User: How can a nanobody fit a site where acidic side chains sit among aromatic and aliphatic ones? The target is the Activator of Hsp90 ATPase homologue 1/2-like C-terminal domain-containing protein from Nocardia.

Target: MPTPTGAITPTPDGRDLVITRSLGLPIEEVWARLTDPHLTAGWYGTWEGEAGTGNSIRVQLRFEEGEPWTGMNIDECTPPIHLALSSTDQIGVWRLEVTLLDTGAATEVRLVHHLTSEYQLAEIPQIGPGWEYYADMFVAACTHTERPDFADYYPAMSGYYAQRAS

Starting nanobody: AVQLQASGGGFVQPGGSLRLSCAASGFTSSLAAMGWFRQAPGKEREFVSYINLVVGTIYYEDSVKGRFTISRDNSKNTVYLQMNSLRAEDTATYYCAARSKRSTILLRYLYWGQGTQVTVSS

Advisor: It has to cover nonpolar surface while leaving polar groups with partners. All structures and binding outcomes here are computed, not measured. Numbering runs sequentially along each chain, not by an antibody scheme.

User: In the binder's CDR3, Lys101 rests on target Tyr154, while Arg108 touches target Pro68 and hydrogen-bonds to Thr70. What's the binding outcome of valine in place of Lys101 with leucine in place of Arg108?

Advisor: A predicted improvement, and both carry forward. Leu108 keeps the target Pro68 contact without the hydrogen bond, and Val101 only grazes target Gln126 and Phe150. These contacts don't explain the gain or assign it to either mutation.

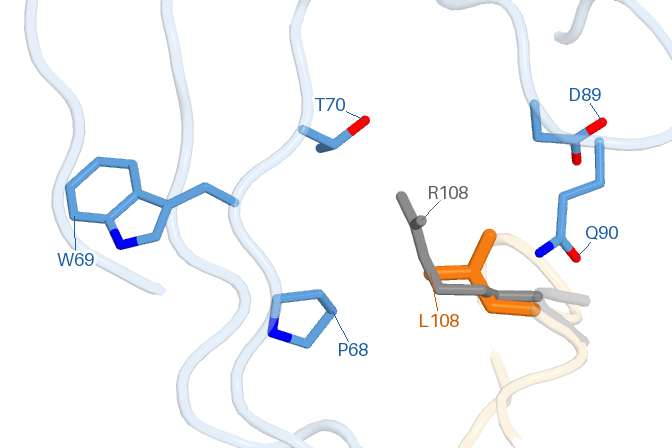
Leucine (orange) in place of Arg108 (gray), with target Pro68, Thr70 and Asp89 in blue. The close-ups each come from a single predicted structure, whose polar contacts are dashed; the text follows the consensus of the predictions, so the two can differ.

User: Is the variant with serine in place of that lightly touching Val101 a stronger or weaker binder than the best design so far?

Advisor: Much weaker, by prediction. Ser101 just brushes target Phe150, and neighboring binder Arg102 loses its backbone hydrogen bond to target Glu65. Valine's branched side chain may help hold the loop's shape.

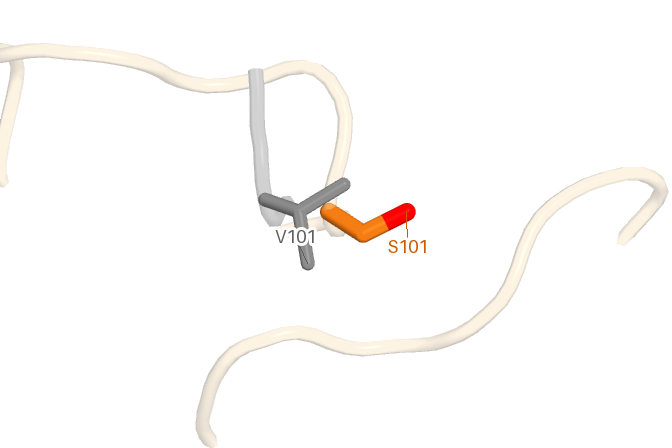
Serine in place of Val101, with no target residue close enough to draw.

User: Binder Tyr59, in CDR2, lies against target Glu118, Tyr119 and Ala122, and CDR3's Ser100 against target Glu65. Which direction does binding move with phenylalanine in place of Tyr59 and arginine in place of Ser100?

Advisor: Downward, in the prediction. Phe59 keeps the same partners and Arg100 adds a salt bridge to target Glu65, so the contacts leave the decline unexplained.

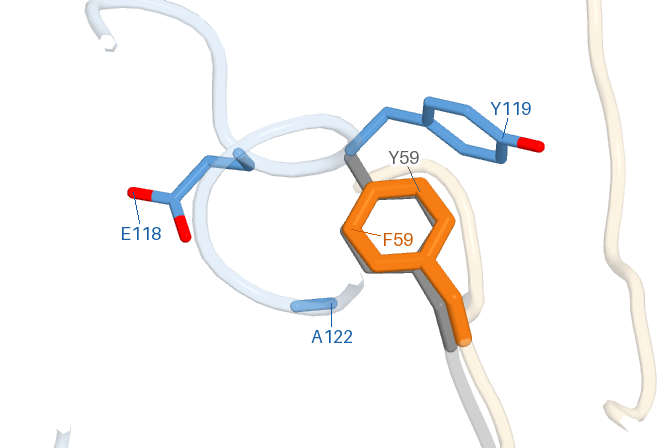
Phenylalanine in place of Tyr59, beside target Glu118, Tyr119 and Ala122.

User: CDR3's Ile105 nestles among target Tyr44, Trp131 and Tyr134. How does arginine in its place change affinity?

Advisor: It is predicted to lower it. Arg105 gives up those rings and only skims target Glu64, Trp94 and Gln126. A long, charged side chain probably suits this aromatic pocket poorly.

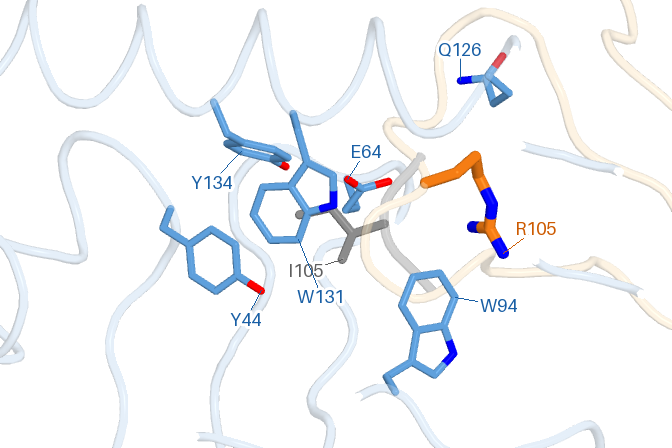
Arginine in place of Ile105, with target Tyr44, Trp131 and Tyr134.

User: CDR2's Thr57 touches target Ala122. Is the variant with arginine in its place an improvement?

Advisor: No, it's a predicted step backward. Arg57 hydrogen-bonds to the backbone of target Ala122, but binder Asn52 loses its bond to target Glu123, possibly a poor trade.

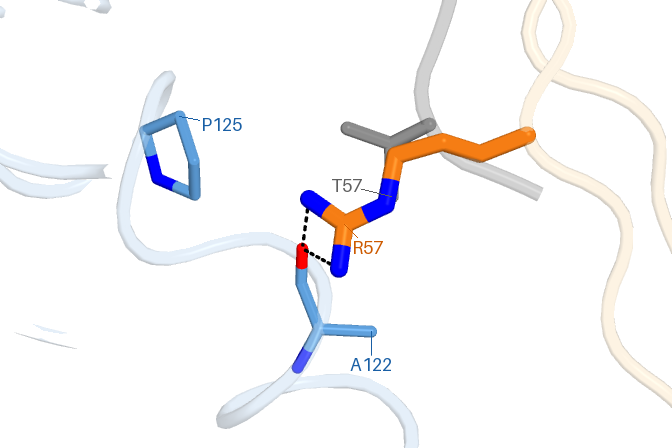
Arginine in place of Thr57, near target Ala122 and Pro125.

User: Binder Leu106 contacts target Leu61, Thr70 and Trp94. What's the outcome of phenylalanine in its place, plus arginine in place of Ser100 beside target Glu65?

Advisor: A reduction in computed binding. Arg100 forms its salt bridge and Phe106 reaches target Tyr44, Glu64 and Met72, while binder Ile105 loses Tyr44. The ring may crowd its neighbor, though either mutation could be responsible.

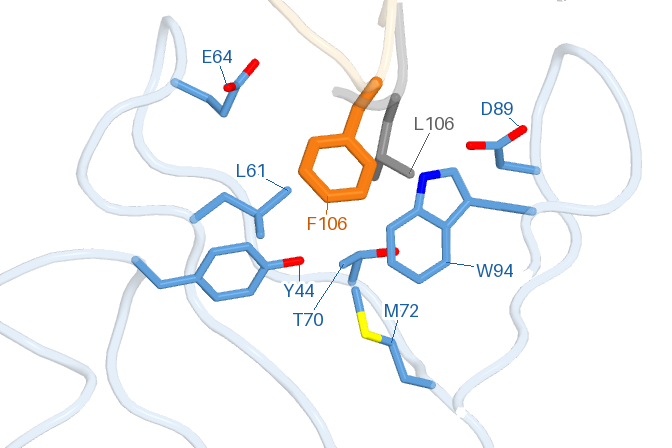
Phenylalanine in place of Leu106, among target Tyr44, Leu61, Met72 and Trp94.

User: CDR3's Thr104 touches target Glu64 and Phe150, hydrogen-bonding to Glu64 through both backbone and side chain. Does tryptophan in its place make a stronger or weaker binder?

Advisor: Far weaker, as modelled. Trp104 adds contacts with target Gln126, Gly130, Tyr133 and Tyr134 but loses the side-chain hydrogen bond. The added surface apparently cannot replace threonine's compact, polar fit.

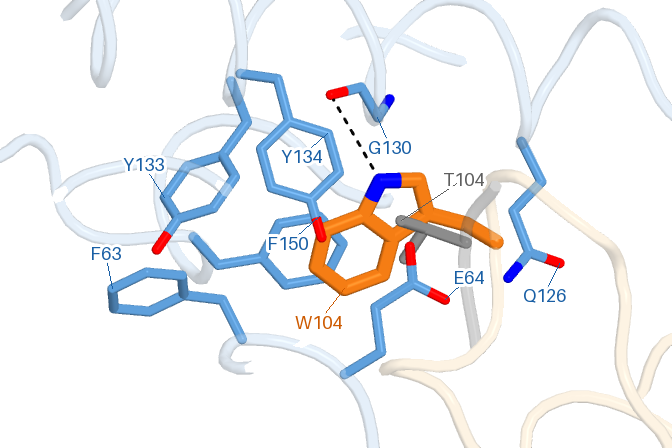
Tryptophan in place of Thr104, with target Glu64, Tyr133, Tyr134 and Phe150.

User: CDR2's Tyr50 lies on target Tyr119 and hydrogen-bonds to Glu123, while binder Tyr59 covers target Glu118, Tyr119 and Ala122. Which way does binding move with lysine in place of Tyr50 and arginine in place of Tyr59?

Advisor: Sharply downward, by prediction. Lys50 makes a salt bridge with target Glu123, Arg59 hardly reaches target Glu118, and binder Asn52 loses its hydrogen bond. Complementary charge seems a poor substitute for rings on this helical surface.

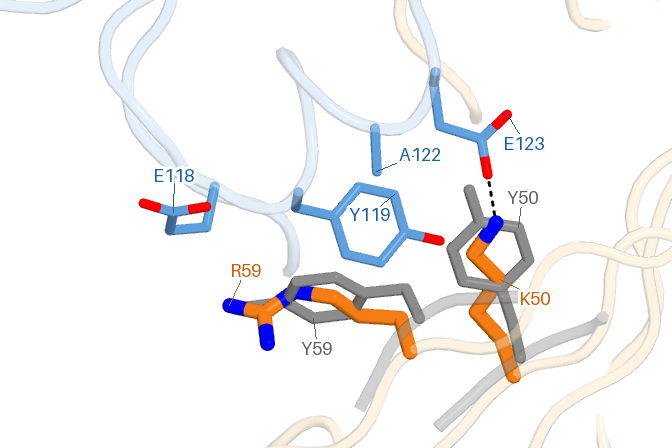
Lysine in place of Tyr50 and arginine in place of Tyr59, facing target Glu118, Tyr119 and Glu123.

User: How does affinity change with only phenylalanine in place of Tyr59, on that same patch?

Advisor: It is expected to rise, and Phe59 carries forward. The ring still meets target Glu118 and Tyr119, while binder Leu106 gains target Ser87 and Asp89. The hydroxyl appears dispensable, which points to Arg100 as the liability when it accompanies Phe59.

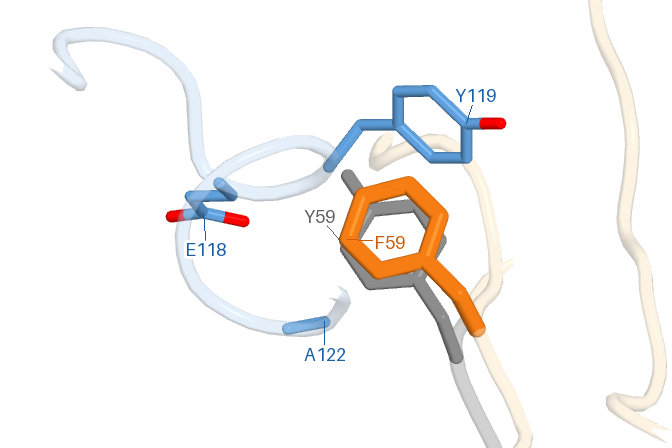
Phenylalanine in place of Tyr59, with target Glu118, Tyr119 and Ala122.

User: CDR1's Leu31 has no lasting target contact, and binder Thr104 holds target Glu64 and Phe150. Is isoleucine in place of Leu31 with serine in place of Thr104 an improvement?

Advisor: No, it's a large predicted step backward. Ile31 makes no lasting contact either, and Ser104 keeps threonine's partners, but binder Ile105 loses target Leu61 and Glu64. The loop may shift, though this pair can't show which mutation is responsible.

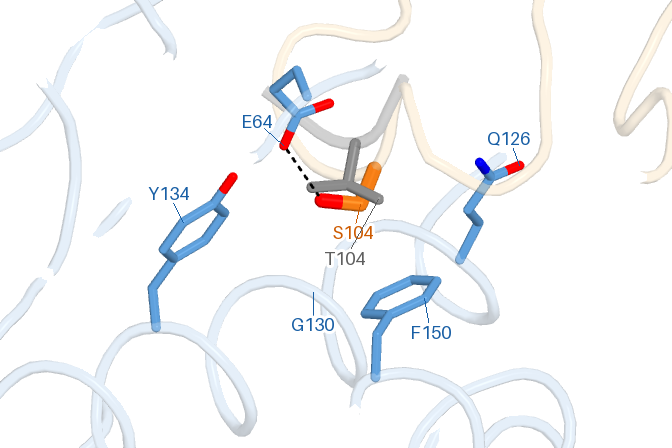
Serine in place of Thr104, near target Glu64 and Phe150.

User: Binder Ile105 fills its aromatic pocket, and binder Leu107 meets target Trp94, Tyr119, Glu123, Gln126 and Ile127. What's the outcome of arginine in place of Ile105 with phenylalanine in place of Leu107?

Advisor: A large reduction in predicted binding. Arg105 leaves the pocket to hydrogen-bond with target Thr70 and Ser87, and Phe107 sits against target Asp89, Ile91 and Tyr119. This suggests a displaced loop tip.

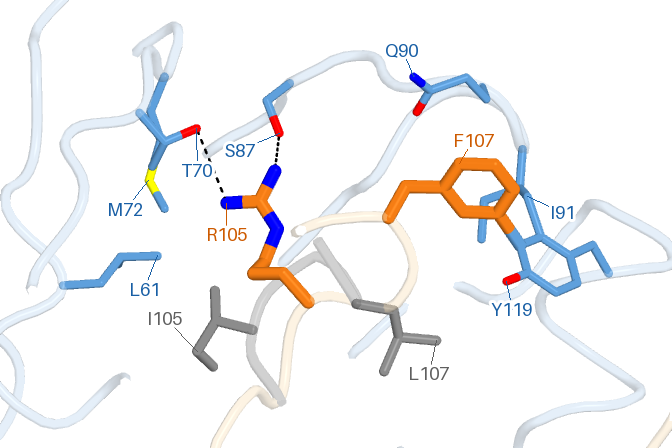
Arginine in place of Ile105 and phenylalanine in place of Leu107, with target Thr70, Ser87, Ile91 and Tyr119.

User: Is the variant with only serine in place of Thr104, the partner of target Glu64 and Phe150, stronger or weaker?

Advisor: Much weaker in the prediction, although both hydrogen bonds survive. Binder Arg102 loses target Phe150, and binder Ile105 loses target Leu61. Threonine's extra methyl group probably helps set the local loop geometry.

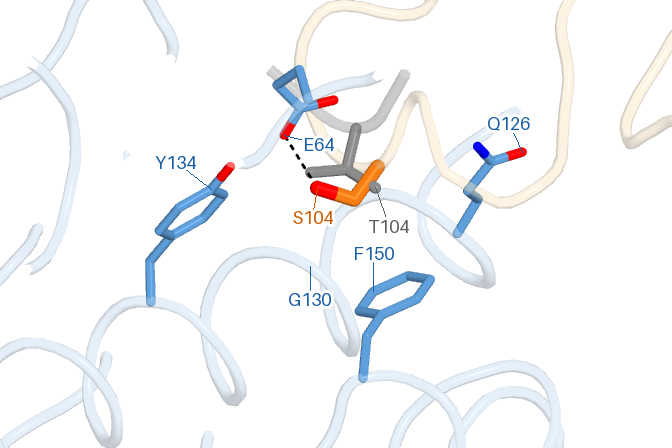
Serine in place of Thr104, with target Glu64, Gln126 and Phe150.

User: Binder Ser100 and Leu108 touch target Glu65 and Pro68, respectively. Where does binding move with arginine in place of Ser100 and isoleucine in place of Leu108?

Advisor: Steeply downward, as computed. Both keep their partners and Arg100 adds its salt bridge, but binder Ile105 loses target Tyr44 and Leu61. Either mutation might disturb the loop's seating.

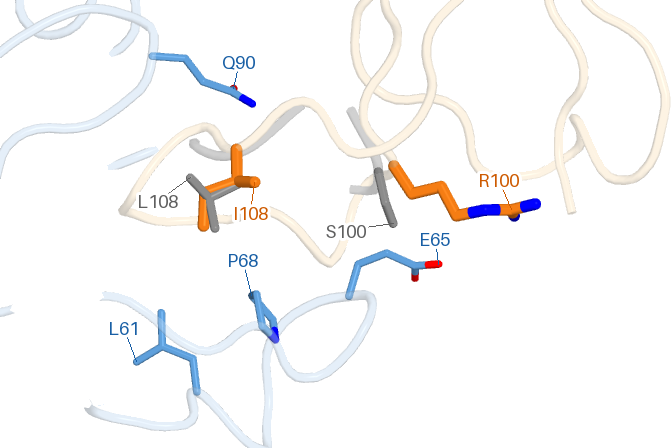
Isoleucine in place of Leu108 and arginine in place of Ser100, near target Glu65 and Pro68.

User: CDR2's Ile58 makes no consistent target contact, while binder Leu107 lies between target Trp94 and the helical residues Tyr119, Glu123, Gln126 and Ile127. How do threonine in place of Ile58 and phenylalanine in place of Leu107 change affinity?

Advisor: They are predicted to raise it, and both carry forward. Thr58 stays off the interface, and Phe107 keeps leucine's partners, perhaps filling the space more fully. Binder Tyr50 gains target Ile91, although binder Arg99 loses its salt bridge to target Glu123.

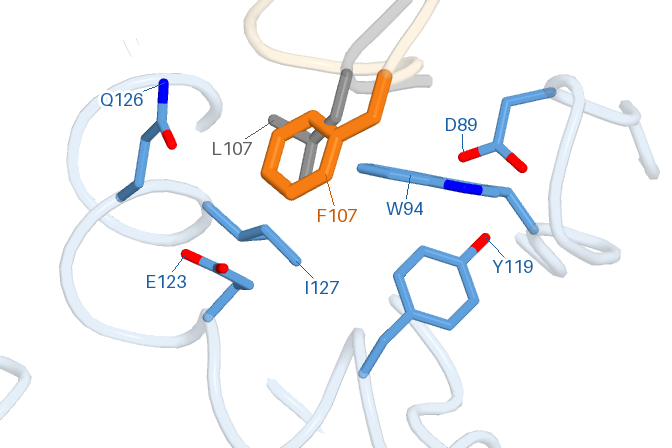
Phenylalanine in place of Leu107, among target Trp94, Tyr119 and Ile127.

User: Is leucine in place of Phe107, amid those same target residues, an improvement over the best design so far?

Advisor: No, it's a predicted step backward. Leu107 touches the same residues and binder Arg99 regains its salt bridge, but binder Tyr50 loses target Ile91. With Thr58 unchanged, this isolates a benefit from the ring, plausibly a snugger fit.

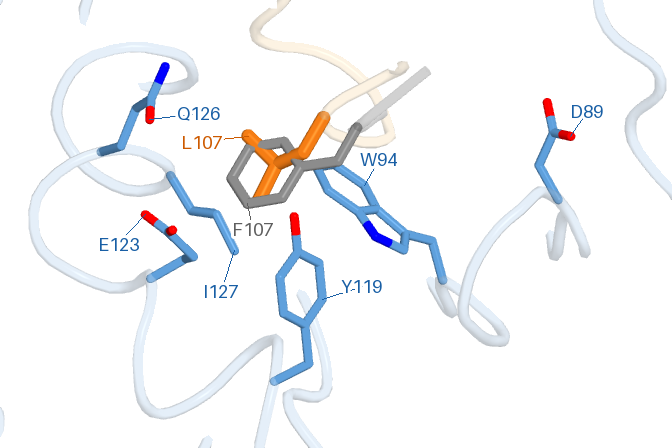
Leucine in place of Phe107, among target Trp94, Tyr119 and Ile127.

User: Which design is best overall, and what does this target want?

Advisor: The best carries Thr58, Phe59, Val101, Phe107 and Leu108. It is predicted to bind far better than the start, with a confidently modelled interface.

Final sequence: AVQLQASGGGFVQPGGSLRLSCAASGFTSSLAAMGWFRQAPGKEREFVSYINLVVGTTFYEDSVKGRFTISRDNSKNTVYLQMNSLRAEDTATYYCAARSVRSTILFLYLYWGQGTQVTVSS

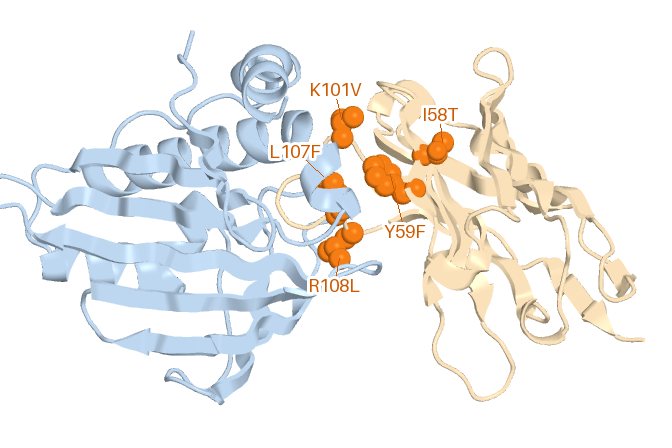
The whole final complex, with the target pale blue, the binder pale orange and side chains that differ from the start as orange spheres.

The predictions favor a hydrophobic CDR3 tip: Ile105 against target Tyr44, Trp131 and Tyr134, Leu106 against target Leu61 and Trp94, and Phe107 against target Trp94, Tyr119 and Ile127. Nearby, binder Arg102, Thr104 and Tyr111 hydrogen-bond to the target loop bearing Glu64 and Glu65. Small branched side chains are preferred over serine at binder positions 101 and 104. In CDR2, the favored design lays the rings of Tyr50 and Phe59 over target Tyr119. The separate contributions of binder Thr58 and Leu108 remain unknown.

The predictions disfavor tryptophan's bulk at binder position 104 and adding positive charge simply because the site is acidic. Every variant that introduces arginine or lysine fares worse, often alongside another mutation, even when a new salt bridge forms.